The target was a cupin from Chloroflexota, possibly a single domain of the protein: MKPYRRKLSSEDAATGSILIEKRVWRAFPPPMTEFDVDVAGARFATRIVAEDCACVPPPHQHYHLEAGHFRDLLDFARGSVIEIDAGDAGFVVRNG

The starting binder was a nanobody (VHH): EVQLVESGGGLVQAGGSLRLSCVASGIIPEDDWMAWYRQPPGNERDWVATIYDEGTVYADSVKGRFTVSRDNAKNTLYLQMNSLEPEDTATYYCWDAEREIWGQGTLVTVSS

Predicted structure:
């Protein structure tokens, strides 16, 4: 099975965040807990943010990994593919 | 339908060790995302560790003391807990991403 894989939306690219699907976010530290990720060999502190959404009933949450401070190390545009994996140094964020 | 069952909890003195097991009642893919969580009394569930394939990631509070491993032949996830401290007292749960399921939990109490 592949690592977590996200094809970035226009919203992801505009906000500097990576949507984490509801079914998998519990593989990562809970929202607002700071943790390190490796991006291109450098370590960055980040977190998942839960955002409330009432776009469709019932009210629900969307989960986003903050990426604005490391996005320049990635191909980070609408349609770019991002993968999140578990490696020796912890979570790894890279292009897919 | 697959169920997860944790076992191995109990009362242990500070400095001691325990090994928890999480047995799945069905086949779990080798490359499924799985995690251990814990819920201290009166608190929310906190993330402890994640395993995906051969990669493991630990919360800072347990790094160096806890080790996650997997026995795919037995559909079992393990949590080896060493150098236990009273703040490790919690109900421990395993979680499986593919089916989005939790186990029912096993209680670990660490006495000072």

The site combined the target's N-terminus (M1 to Y4), a helical stretch (R23, V24, R26, A27), the following loop (F28 to P30), and a strand-and-loop patch (I84 to G87, G90, F91). Residues are numbered sequentially along each chain, not by an antibody scheme. All structures and binding changes here are computed predictions, not experimental observations.

At the start, the nanobody's W33, T50 and W95 surrounded target A27. Its framework residues Y37 and W102 lay against target R26, and W47 covered target P29, P30 and F91.

Trial 1 made the edit E98R in CDR3, where the glutamate's backbone hydrogen-bonded to target R23. Predicted binding was much weaker, and the complex could no longer be placed with confidence. A backbone bond needs no particular side chain, so the contacts did not explain the loss.

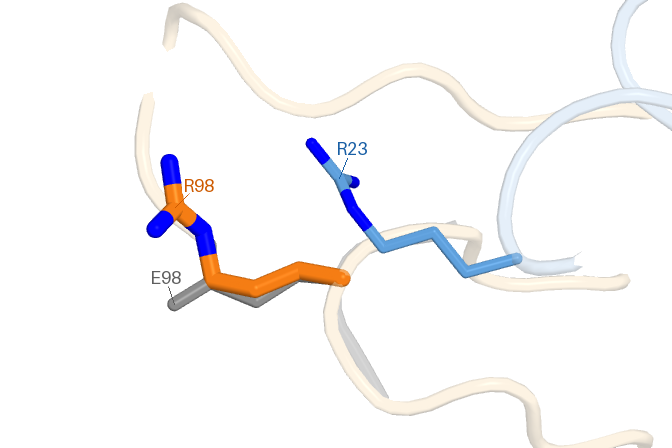
E98R beside target R23, with the old side chain in gray, the new one in orange and target residues in blue. Only one of the repeated predictions is pictured each time, with dashes for its possible hydrogen bonds; the text goes by what most predictions agree on, which may be fewer bonds.

Trial 2 tried G55S in CDR2, at a glycine that only grazed target A86. The edit was predicted to destabilize the complex greatly, leaving no reliable pose. Glycine can adopt backbone angles that other residues find costly, and this loop may have depended on that freedom.

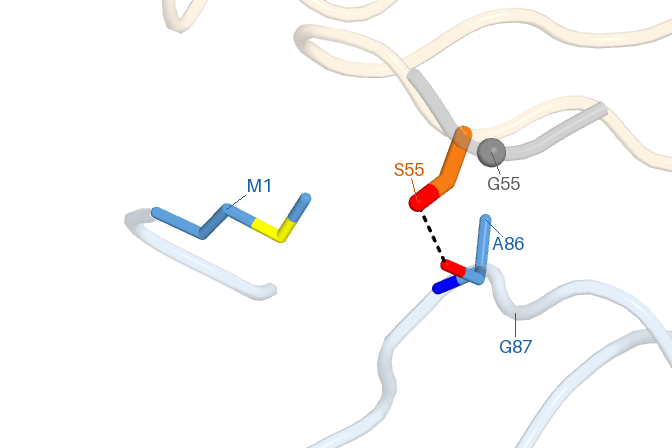
G55S with target M1, A86 and G87.

Trial 3 combined D31N/V57T. D31 in CDR1 had rested on target M1, and V57 in CDR2 on target A86, G90 and F91. Predicted binding weakened sharply, and the binding mode became uncertain. Threonine has valine's shape but adds a hydroxyl, which may have suited that nonpolar patch poorly, although D31N could also have been responsible.

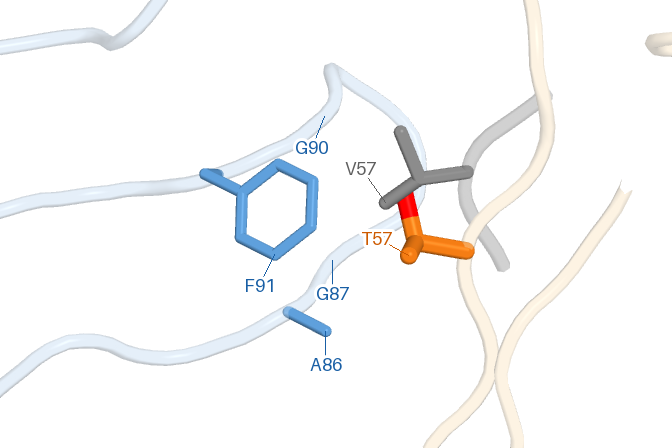
V57T with target A86, G87, G90 and F91.

In trial 4, T50K/Y52T changed CDR2. T50 had touched target A27 and hydrogen-bonded to its backbone, while Y52 lay on target K2 and P3 and bonded to the K2 backbone. The pair gave far weaker predicted binding and no dependable pose. Lysine may have been too long and charged for the space by target A27, and threonine too short to reach the target's N-terminus.

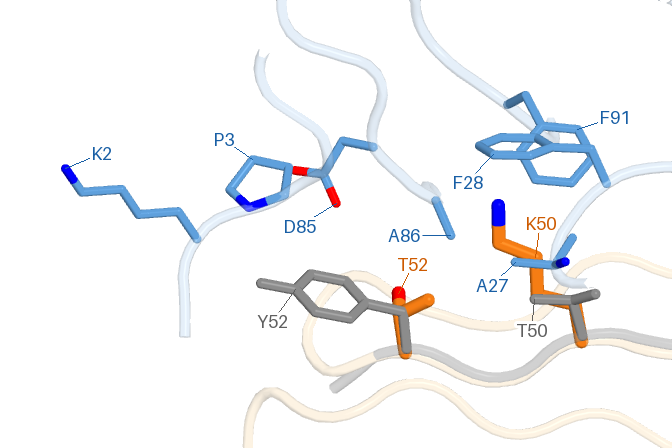
T50K/Y52T overlaid on the earlier pose, with target K2, P3, A27, F28, D85, A86 and F91.

Trial 5 introduced A35F in CDR1, where alanine made only faint contact with target R26. This was predicted to destabilize the complex severely, and no clear arrangement emerged. With Y37, W95 and W102 already gathered around that target arginine, there was probably no room for another ring.

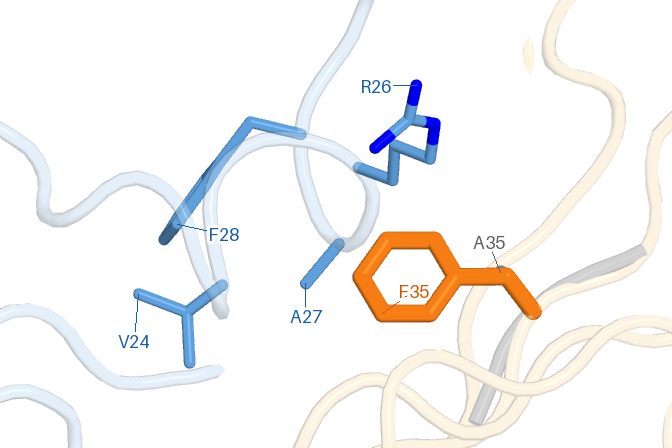
A35F overlaid on the earlier pose, with target V24, R26, A27 and F28.

Trial 6 paired T56Y/E98Y. T56 in CDR2 had brushed target G87, and E98 had its backbone bond to target R23. Predicted binding fell steeply, with the nanobody's position left in doubt. Neither old side chain did much at the interface, so the contacts offered no clear cause.

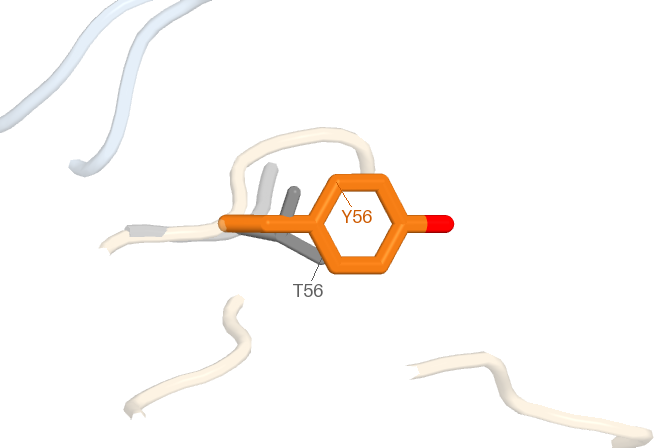
T56Y, with no target residue near enough to be drawn.

Trial 7 made Y52A/V57P/A97G. Y52 had engaged target K2 and P3, V57 had covered target A86, G90 and F91, and A97 in CDR3 had just reached target R23. The set was predicted to destabilize the complex heavily and yielded no trustworthy pose. Removing the tyrosine ring, losing a backbone NH to proline or loosening CDR3 could each have contributed.

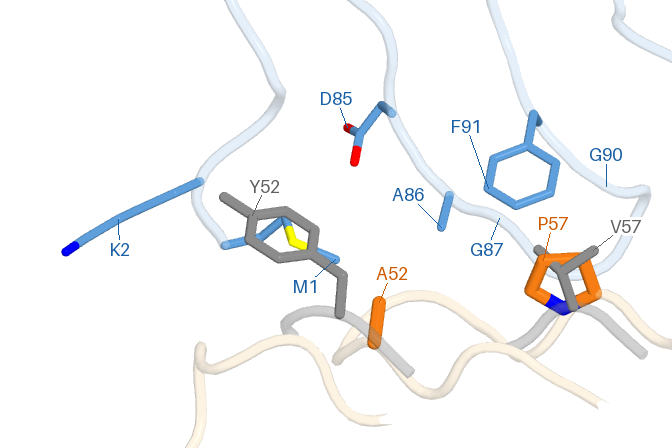
Y52A/V57P with target M1, K2, D85, A86, G87, G90 and F91.

Trial 8 tested V57Y/E98D, again replacing the valine on target A86, G90 and F91 and the glutamate whose backbone bonded to target R23. Predicted binding was far weaker, and the pose was unresolved. Tyrosine may have been too bulky for a patch that valine already covered, though its effect could not be separated from that of E98D.

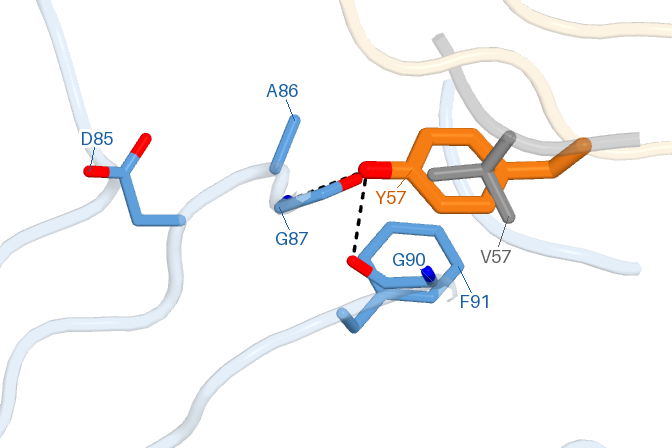
V57Y with target D85, A86, G87, G90 and F91.

Trial 9 made the single edit T50V, at the threonine that touched target A27 and bonded to its backbone. Predicted binding was stronger, and this became the best design so far. V50 kept the contact with target A27 and added one with target F91. The nanobody's W47 now bonded to the target A27 backbone, while Y37 lost its bond to the target F28 backbone. Swapping a hydroxyl for a methyl probably suited these nonpolar neighbors, especially with W47 satisfying the backbone that threonine had released.

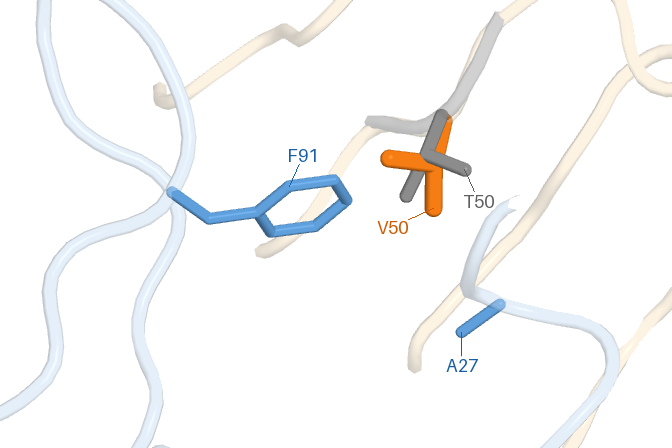
T50V with target A27 and F91.

Trial 10 added Y52R/A97L to the T50V design. Y52 had lain against target M1, K2 and P3, bonding to the K2 backbone, and A97 had skimmed target R23 and V24. The pair was predicted to stabilize the complex and was carried forward. R52 gave up the backbone bond and the target M1 contact, but stayed on target K2 and P3 and formed a salt bridge with target D85. L97 settled onto target V24. Elsewhere, W33 gained contact with target F28 and F91, while W95 withdrew from target V24 and A27. Both the charge pairing and the added hydrophobic contact plausibly helped, but neither edit was tested alone.

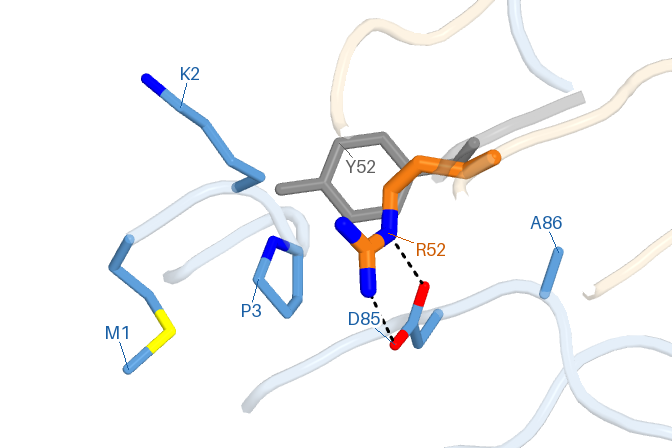
Y52R with target M1, K2, P3, D85 and A86.

Trial 11 tried W33V/V57L. W33 in CDR1 had bonded to the target K2 backbone and spanned target A27, F28, D85, A86 and F91, while V57 sat on target A86, G90 and F91. Predicted binding was much weaker than for the best design so far, with no convincing pose. Valine could hardly span what the indole ring had covered, a likely cause, although the longer leucine may also have fitted badly.

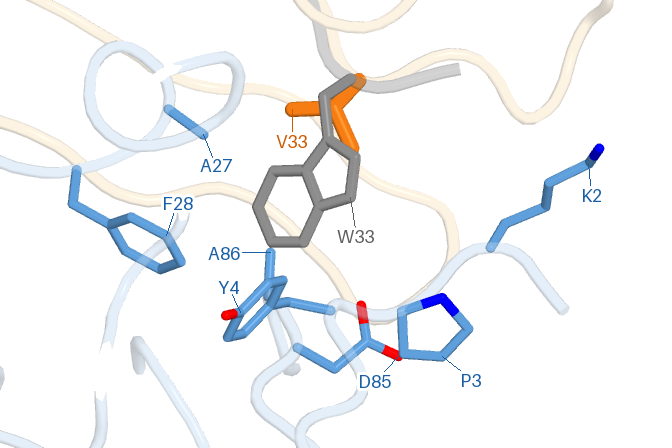
W33V overlaid on the earlier pose, with target K2, P3, Y4, A27, F28, D85 and A86.

Trial 12 made E98R/R99N in CDR3, where neither residue now held a steady contact with the target. Predicted binding strengthened, and both edits were kept. R98 only grazed target R23, and N99 stayed clear. However, L97 now lay against target R23 and bonded to it through its own backbone, and W95 regained target A27, suggesting that the loop had settled differently. E98R alone had been very unfavorable in trial 1. Here the surrounding design had changed, and R99N avoided adjacent arginines, either of which might explain the difference.

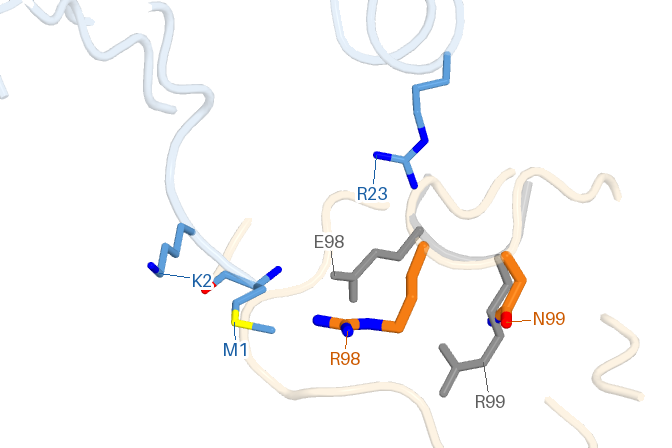
E98R/R99N with target M1, K2 and R23.

Trial 13 combined W33Y/R52Y. W33 had bonded to the target K2 backbone and contacted target A27, F28 and I84 to A86. R52 had lain on target K2 and P3 and paired with target D85. The edits were predicted to destabilize the complex greatly, and the pose lost its definition. Tyrosine at 52 had been workable earlier, which cast suspicion on the smaller ring at 33, but the salt bridge was removed too.

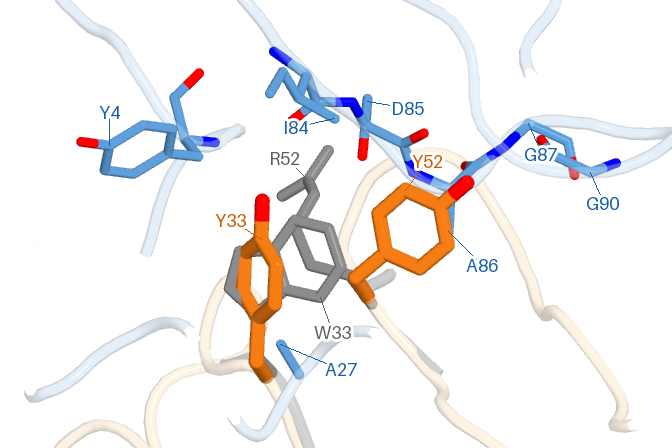
W33Y/R52Y overlaid on the earlier pose, with target Y4, A27, I84 to G87 and G90.

In trial 14, V50A/T56V replaced the valine against target A27 and F91 and a threonine at the fringe of target A86, G87 and G90. Predicted binding dropped sharply, and no placement was reliable. Alanine may have left a cavity at position 50, though T56V could have shared the blame.

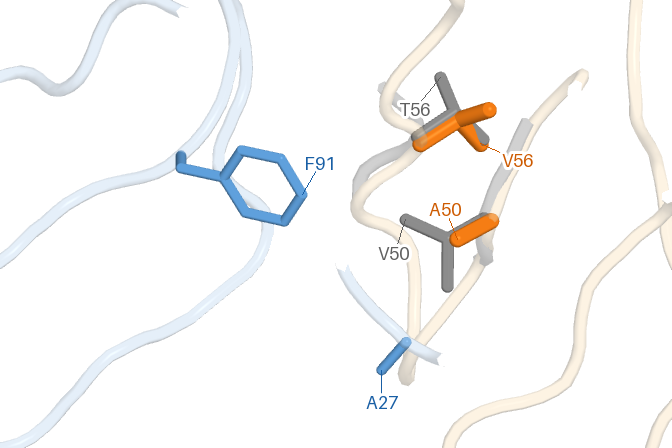
V50A/T56V overlaid on the earlier pose, with target A27 and F91.

Trial 15 tested W33A/E100Q. W33 had linked the target K2 backbone to the surface around target A27 and D85, and E100 in CDR3 had rested on target R23 and formed a salt bridge with it. Far weaker predicted binding followed, without a credible pose. Losing the central ring and neutralizing a charge pair were both plausible causes.

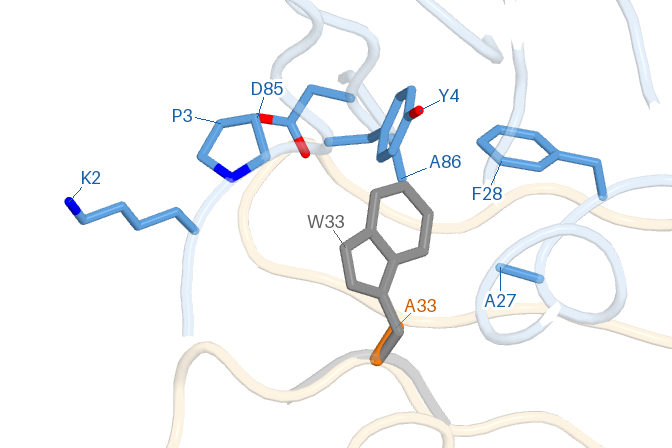
W33A overlaid on the earlier pose, with target K2, P3, Y4, A27, F28, D85 and A86.

Trial 16 made P29E/E30D/D53G, changing CDR1 and CDR2 residues that had no lasting contact with the target. The set was predicted to stabilize the complex and became the best design so far. The new residues made no steady contacts either, and the nanobody's D31 lost its packing and hydrogen bonds with target M1. The contacts did not explain the gain, which may have come from altered loop shape or flexibility.

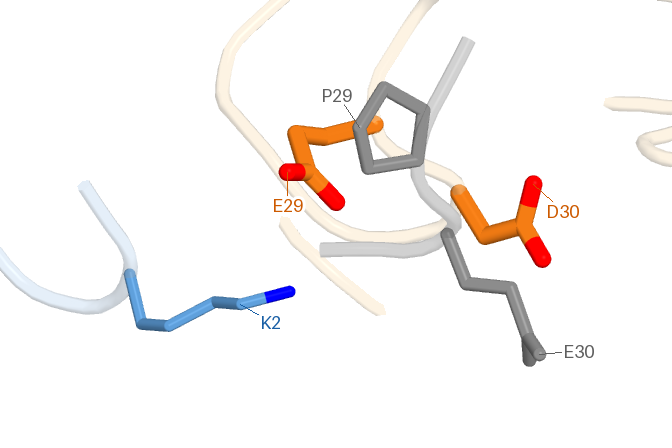
P29E/E30D with target K2.

Trial 17 paired D32P/V50I. D32 in CDR1 had touched target M1 and bonded to its backbone, and V50 had sat against target A27 and F91. Predicted binding was much weaker, and the binding mode was unclear. Proline would remove the aspartate's hydrogen-bonding groups and constrain the loop, while isoleucine's extra carbon may have crowded a snug space.

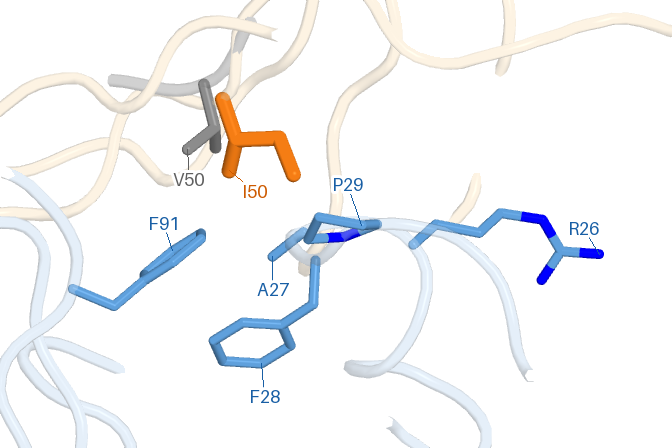
V50I overlaid on the earlier pose, with target R26, A27, F28, P29 and F91.

Trial 18 introduced V50F/G55D/R98Q. V50 had contacted target A27 and F91, G55 had brushed target A86 and G87, and R98 had lightly touched target R23. These edits were predicted to destabilize the complex severely and produced no well-defined pose. Phenylalanine was probably too large for position 50, and replacing G55 had already been costly in trial 2, but no single edit could be held responsible.

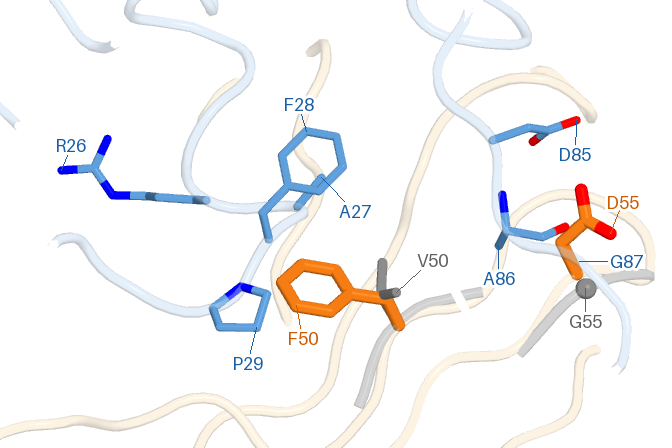
V50F/G55D overlaid on the earlier pose, with target R26 to P29 and D85 to G87.

The best design overall came from trial 16 and carried P29E/E30D/T50V/Y52R/D53G/A97L/E98R/R99N. Its predicted binding was much stronger than that of the starting nanobody, and its interface was modelled with confidence.

Its sequence was: EVQLVESGGGLVQAGGSLRLSCVASGIIEDDDWMAWYRQPPGNERDWVAVIRGEGTVYADSVKGRFTVSRDNAKNTLYLQMNSLEPEDTATYYCWDLRNEIWGQGTLVTVSS

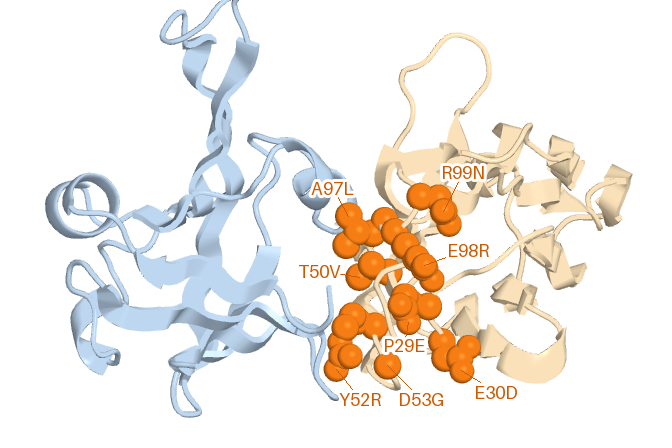
The final complex, with the target in pale blue, the binder in pale orange and side chains that differ from the start as orange spheres.

For this target, the predictions favored a closely fitted nonpolar center around target A27, F28, A86 and F91. On the binder, that meant a broad tryptophan at 33, which also bonded to the target K2 backbone, and compact valines at 50 and 57. Valine at 50 was the only improvement traced to a single edit. The binder's W47 covered the target's F28 to P30 loop, and Y37, W95 and W102 surrounded target R26, though none of these aromatics was varied.

Around that center, the predictions favored complementary charges, with binder R52 facing target D85 and binder E100 facing target R23. Leucine at 97 supplied hydrophobic contact with target M1, R23 and V24, and binder D32 bonded to the target M1 backbone.

The clearest things to avoid were a bulky ring at binder position 35 and replacement of G55. Shrinking W33, moving to a larger or smaller side chain at 50, and replacing V57 were also disfavored, although always in combination with other edits. Position 98 depended on context, with arginine favored only alongside N99 in the already edited design.